The starting design was a nanobody (VHH) that sat against riboflavin kinase from candidate phyla bacteria, holding it mainly through CDR3. Every structure here, and every gain, loss or lack of change in binding, was estimated by computation rather than measured.

Target sequence: MKFRRKVYHGSKIGRKIGFPTINLNIRHFDEHHGHGVYICRIAISGEHHNGLLYFGPKMNHPGNVLEIYIQNFHRTIYGQWISFEVGKKIRKAMTFKTTDSLKKQIQKDLEQGLIRI

Starting design: QVQLVESGGGLVQAGGSLKVSCAASGRSISGYNMAWFRQAPGKEREFVSGISRNGNTNYADSVKGRFTISRDNTKNTVSLQMDSLKPEDTAVYYCAAFKDWYPLGSVVEDDAYWGQGTQVTVSS

Predicted complex (target, then binder):
Amino acid sequence: MKFRRKVYHGSKIGRKIGFPTINLNIRHFDEHHGHGVYICRIAISGEHHNGLLYFGPKMNHPGNVLEIYIQNFHRTIYGQWISFEVGKKIRKAMTFKTTDSLKKQIQKDLEQGLIRI
Amino acid sequence: QVQLVESGGGLVQAGGSLKVSCAASGRSISGYNMAWFRQAPGKEREFVSGISRNGNTNYADSVKGRFTISRDNTKNTVSLQMDSLKPEDTAVYYCAAFKDWYPLGSVVEDDAYWGQGTQVTVSS
């Protein structure tokens, strides 16, 4: 399912640990999707990227958030419009003992996103 | 360092109400985001509700509309009012304090302060 949304600031701690994120407006997303982590493909200025999308609660935000980590992407795009296609839900949000175990899980998630079809 | 102590757990009938509280000491919670998590036997710890240092609240879908989180920075406490309780709400409820939220809805336990938990049991 394809969406086009304006990019807002993401996680500060995500940047610190090497997994910067962007936030997007949640309008109509819940009509078709439950909470969880999804694989996604992102189009930015004619370039295509793989990523991970989170839809669900975030404690420092009223209601649900729509958050994307874009693999191997380091440009500042806040305020720009992007397109993204939501793929399969691969897991729910998780609790991790350490930052290292979180990083390992994100790497596993991205490997699932590389599976074609 | 922040120490967190939960209280107010107990046994309640399905459909009933219970309020759990978290008392903090050692440091003011005014600079912290606060949350309640729960863990049922044989299950992973899961997010229940959070309240930011600015007072913004959030809830897991399973409790939204039934649970209400609040904080009182002058008493250094966080509370969770639980209404319309169901047997599936049975768990140990943990209070947590932390500065930031990790990417993709993630919780990292080593970067938060945790209480010892309070048991909530909902009988059918």
């Amino acid at each position: 399912m394809k969406f086009r949304r304006k990019v807002y600031h993401g996680s500060k701690i995500g940047r610190k640990i090497g997994f910067p994120t962007i936030n997007l407006n949640i309008r109509h997303f819940d009509e078709h999707h439950g909470h969880g982590v999804y694989i996604c493909r992102i189009a930015i200025s004619g370039e295509h990227h793989n990523g991970l999308l989170y839809f669900g609660p975030k404690m420092n935000h009223p209601g649900n958030v729509l958050e994307i980590y874009i693999q191997n992407f380091h440009r500042t795009i806040y305020g720009q419009w992007i397109s993204f296609e939501v793929g399969k839900k691969i897991r729910k949000a998780m609790t991790f003992k350490t930052t290292d175990s979180l990083k390992k899980q994100i790497q596993k998630d991205l490997e699932q996103g590389l599976i074609r079809i | 360092q922040v120490q967190l102590v939960e209280s107010g757990g107990g046994l309640v009938q399905a459909g009933g109400s219970l309020k759990v509280s978290c008392a903090a000491s050692g440091r003011s919670i005014s600079g912290y985001n606060m949350a309640w998590f729960r863990q049922a036997p044989g299950k992973e710890r899961e997010f229940v509700s959070g309240i930011s240092r600015n007072g913004n609240t959030n809830y897991a879908d399973s409790v939204k509309g039934r649970f209400t989180i609040s904080r009182d920075n002058t008493k250094n406490t966080v509370s969770l009012q639980m209404d319309s309780l169901k047997p599936e709400d049975t768990a140990v409820y943990y209070c947590a304090a932390f500065k930031d939220w990790y990417p993709l809805g993630s919780v990292v336990e080593d970067d938060a302060y945790w209480g010892q938990g309070t048991q909530v049991t909902v009988s059918s």

Residues are numbered sequentially along each chain, not by an antibody scheme. In CDR3, Y102 and P103 lay against the target helix bearing I13, G14 and I17, while L104 reached target L52, Y54 and I106. Binder residues 107 to 110 ran alongside the target's M94 to T98 loop, pairing backbone with backbone. Another target loop, P57 to P62, was met by binder N33, F47, S52, N58, F98 and W101.

The first step, I51->F/D100->I/E109->Y, left predicted binding about the same. Binder position 51 still only grazed target M59, and I100 rested on target I13 as the aspartate had. Y109 kept the backbone hydrogen bond to target F96 but leaned on target K97 instead of T95. The added hydrophobic surface seemed to find little new to cover, and the changes were not kept.

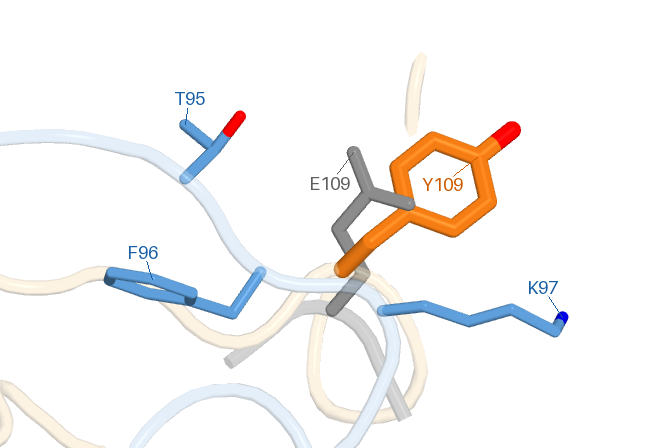
E109->Y beside target T95, F96 and K97, with the old side chain gray, the new one orange and target residues blue. These views use one predicted model apiece and draw its polar contacts as dashes; the discussion ignores those that don't recur across predictions.

With W101->M/V107->F, predicted affinity rose. M101 still lay against target K58 and M59, and its backbone formed a hydrogen bond to target S11. F107 retained the backbone bonds to target M94 and F96 while spanning from T95 to M59, which binder framework residues F37 and F47 now also touched. Enclosing that methionine in nonpolar side chains plausibly helped, although neither change was tested alone. This became the working design.

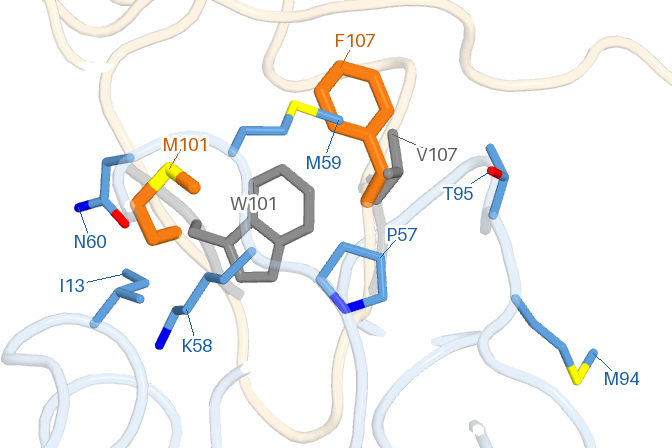
W101->M and V107->F with target K58, M59, M94 and T95.

Adding S52->D/N58->F/E109->L gave a design predicted to bind more tightly. D52 touched target M59 as well as N60 and hydrogen-bonded to the N60 backbone, a role well suited to a carboxylate. F58 traded the asparagine's hydrogen bonds to the backbone of target K58 and H61 for ring contact along P57, K58 and M59. L109 kept its backbone pairing and lay against both T95 and K97 of the target. Closer coverage of both loops may explain the gain, and all three changes entered the working design.

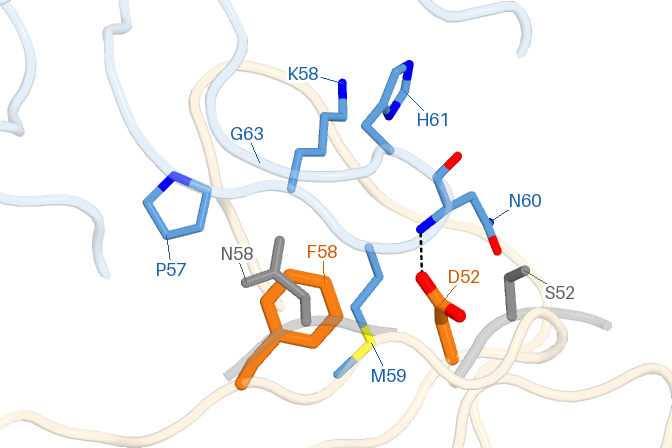
N58->F and S52->D at target P57, K58, M59, N60 and H61.

Computed binding went down sharply with N54->Q/S106->Q/V108->T. In the working design, N54 only brushed target N60, S106 fitted against target F96 and L102, and V108 touched target T98. The variant could not be placed reliably, so its contacts were unknown. Glutamine may have been too long for the serine's space, but that remained conjecture.

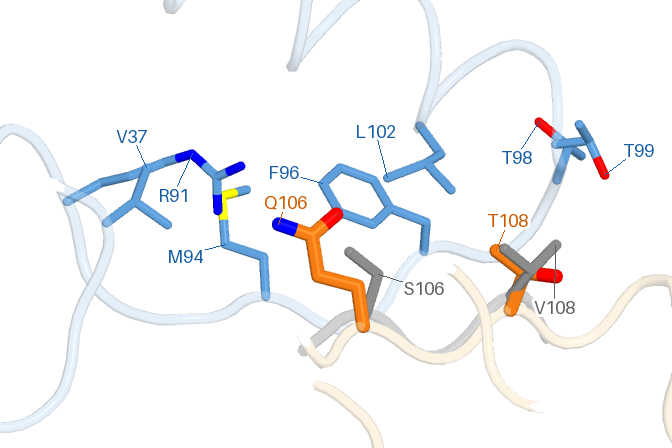
V108->T and S106->Q with target F96, T98, T99 and L102.

The next step, R53->S/F58->N/F107->V, was expected to give a much weaker binder. S53 made no lasting contact, though the arginine had made little. N58 shifted toward target P62 and G63, V107 no longer reached target M59, and binder D52 lost its hydrogen bond to target N60. Removing both phenylalanines probably left M59 poorly covered, and the working design retained them.

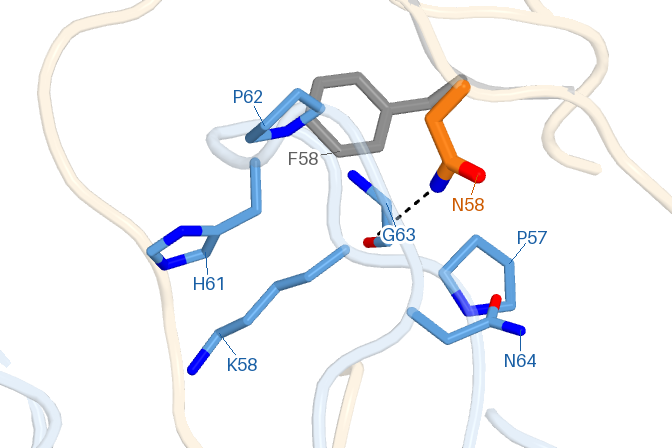
F58->N near target P57, K58, P62 and G63, with the old binder laid onto the new pose.

After D52->W/F58->P, predicted binding was far weaker. W52 touched target M59 but lost the aspartate's contact and hydrogen bond with N60. P58 had no stable contact where phenylalanine had covered target P57 to M59. CDR2 thus appeared to give up much of its hold on this loop, and proline may also have disturbed the binder's own strand.

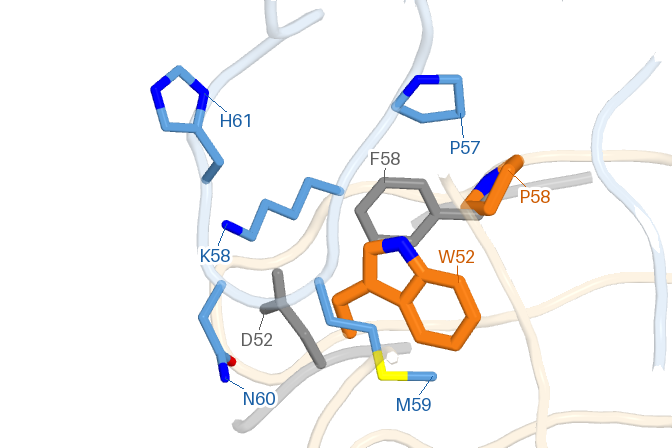
D52->W and F58->P beside target P57, K58, M59 and N60.

Predicted affinity fell steeply for A35->Y/D52->N/L104->F. Y35 reached target M59, while N52 hydrogen-bonded to the target backbone at M59 instead of N60, and binder F58 lost touch with target K58. F104 kept the leucine's contacts and added target Y69. These contacts did not readily explain so large a fall, although the bulkier rings may have crowded their surroundings.

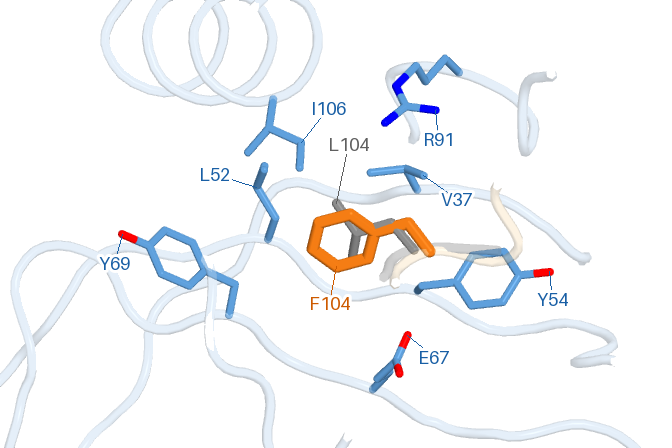
L104->F among target L52, Y54, E67, Y69 and I106.

The variant N33->D/G50->A/R53->M was predicted to bind far more weakly than the working design. D33 and the backbone of M53 gained hydrogen bonds to target N60, and A50 settled against target M59, while binder P103 left target T21. The contacts offered no clear reason for the loss. An unpaired charge at binder position 33, beside the nonpolar methionine, was one possible cost.

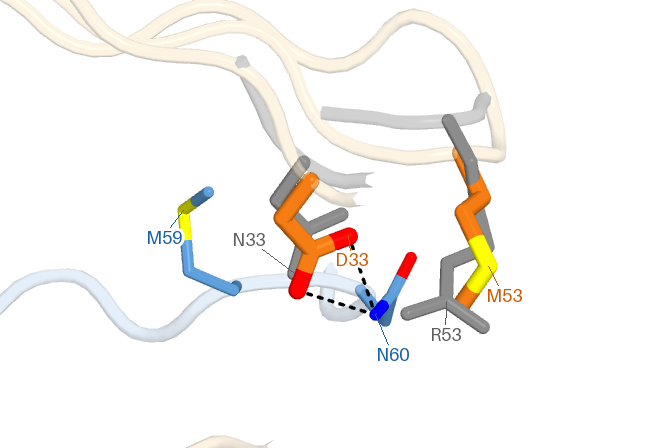
N33->D and R53->M next to target M59 and N60.

For F58->Y/P103->V/L104->I, computed binding went far down. No dependable pose emerged to compare with the working design, where F58 covered target P57 to M59, P103 met target G14 and T21, and L104 sat among target L52, Y54 and I106. Replacing a rigid proline and a leucine with adjacent beta-branched residues may have reshaped CDR3, though the tyrosine's effect could not be separated.

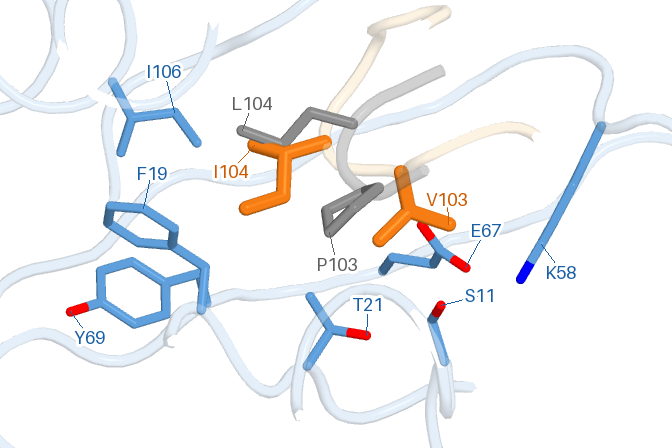
L104->I and P103->V with target F19, T21, E67 and I106.

R53->L/G105->K made predicted binding much weaker. L53 gained contact and a backbone hydrogen bond with target N60. K105 pressed against target Y54, P57 and A93, where glycine had only skimmed the surface. Meanwhile binder L104 lost target I106 and binder F107 lost target M59, suggesting that the long, charged side chain displaced its neighbours.

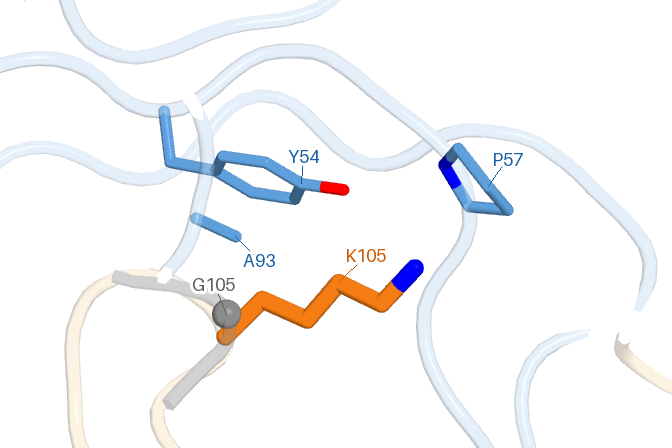
G105->K among target Y54, P57 and A93.

With F58->W/F107->Y, the design was expected to be a far weaker binder. W58 touched target P57 and M59 but no longer K58, whereas Y107 reproduced the phenylalanine's contacts. Elsewhere, binder D52 slipped from target M59 and binder P103 from target T21. These modest shifts explained the result only in part; larger, more polar rings may have fitted less well around the methionine.

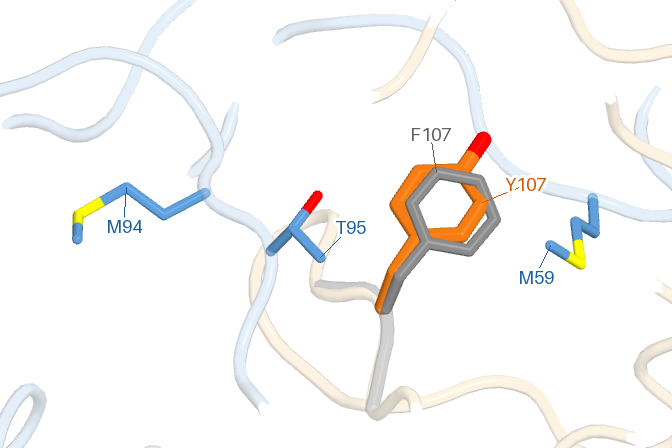
F107->Y with target M59, M94 and T95.

The pair V108->N/L109->I brought a large fall in predicted affinity. V108 had rested on target T98, and L109 on target T95 and K97 while pairing with the backbone of F96. The new complex was too uncertain to interpret. Added polarity at binder position 108 or branching near the backbone at 109 could have unsettled this paired segment.

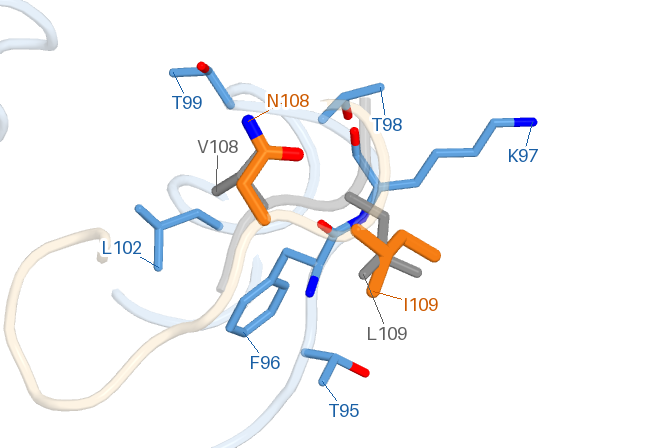
L109->I and V108->N along target T95, F96, K97 and T98.

Computed binding dropped greatly with N33->M/F58->Y/D110->W. M33 touched target M59 as the asparagine had. Y58 stayed on target P57 but exchanged its other ring contacts for hydrogen bonds to the backbone of target K58 and H61. W110 kept the backbone bond to target K97 but lost the salt bridge, and binder F107 lost its bond to target M94. Losing the charge pair and loosening the packing were both plausible causes.

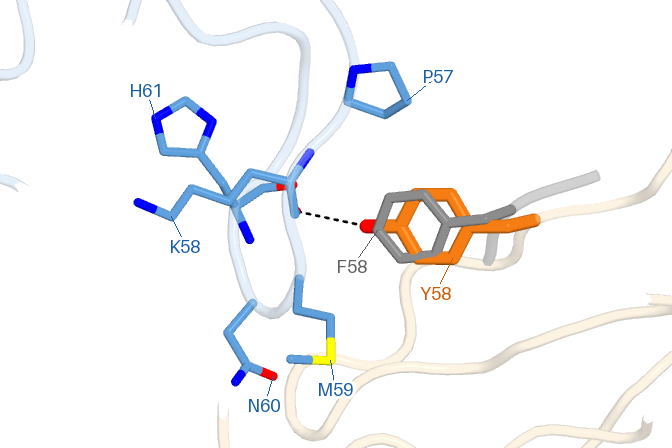
F58->Y beside target P57, K58, M59 and H61.

The design carrying D52->V/F58->R/M101->R was predicted to bind much more weakly. V52 still touched target M59 and N60 but could not supply the aspartate's hydrogen bond. R58 turned toward target H61, P62 and G63. R101 hydrogen-bonded to target S11 and N60, yet left M59 and brought its positive charge close to target K58. Repulsion and poorer coverage of the methionine probably outweighed the new polar contacts.

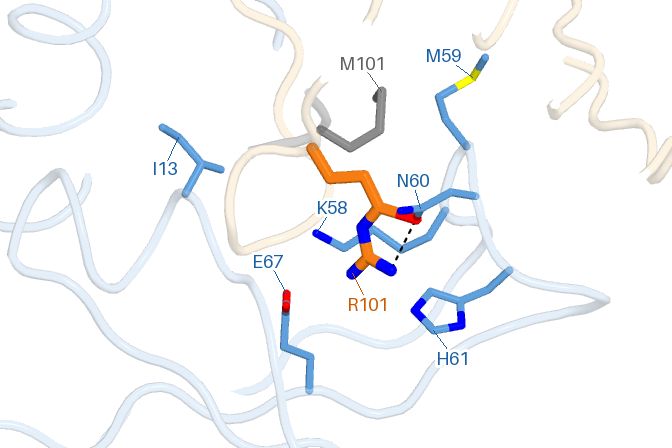
M101->R near target K58, M59 and N60.

With L104->I/F107->Y, predicted affinity fell far below that of the working design. I104 kept target Y54 and the backbone hydrogen bond to target E67, but touched V37 in place of L52 and I106. Y107 remained against target M59 and T95 while losing the backbone bond to M94. Both changes were chemically conservative, which suggested that precise shape mattered in this part of CDR3.

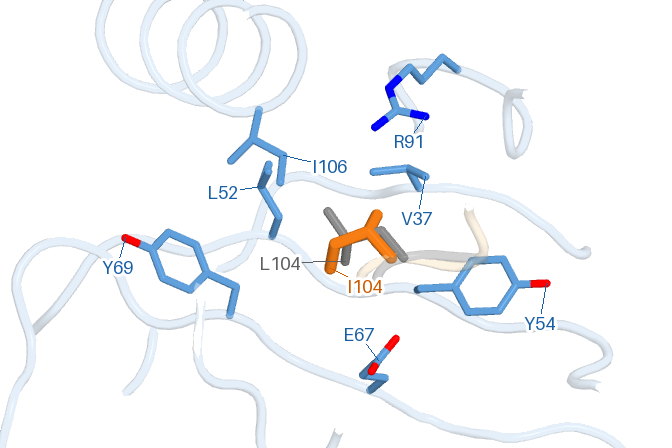
L104->I among target V37, L52, Y54 and I106.

The best design overall was the working design from the third step, S52->D/N58->F/W101->M/V107->F/E109->L. It was predicted to bind far more tightly than the starting design, and its interface was modelled with confidence.

Final design: QVQLVESGGGLVQAGGSLKVSCAASGRSISGYNMAWFRQAPGKEREFVSGIDRNGNTFYADSVKGRFTISRDNTKNTVSLQMDSLKPEDTAVYYCAAFKDMYPLGSFVLDDAYWGQGTQVTVSS

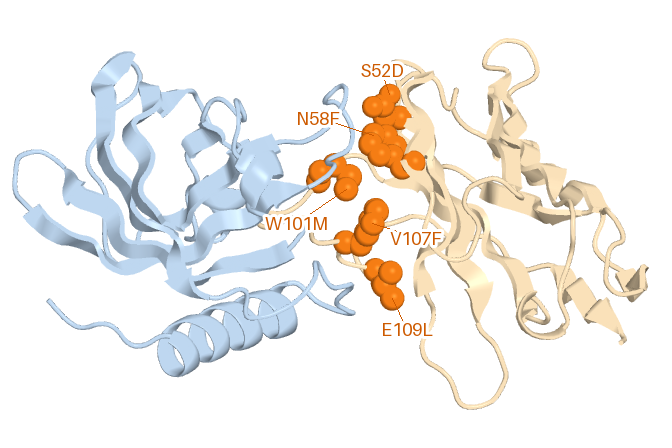
The whole final complex, with the target pale blue, the binder pale orange and the side chains that differ from the start as orange spheres.

Taken together, the predictions favored a binder that surrounded target M59 with mostly nonpolar side chains: phenylalanine at binder positions 47, 58 and 107 and methionine at 101, with aspartate at 52 bonding to the backbone of target N60. They also favored an intact CDR3, with Y102 and P103 on the target helix, leucine at 104 against target L52, Y54 and I106, and small residues at 105 and 106. The backbone pairing with target M94, F96 and K97 fared best with binder V108 and L109, and with D110 answering the lysine's charge.

The predictions disfavored designs with larger or more polar rings at binder positions 58 and 107, beta-branching at 103 or 104, long side chains at 105 or 106, or a positive charge near target K58. Because every step combined changes, these preferences remained inferences for any single position. Extra contacts alone did not ensure stronger predicted binding, which appeared to call for closely fitting side chains around the target's methionine and an undisturbed backbone pairing beside it.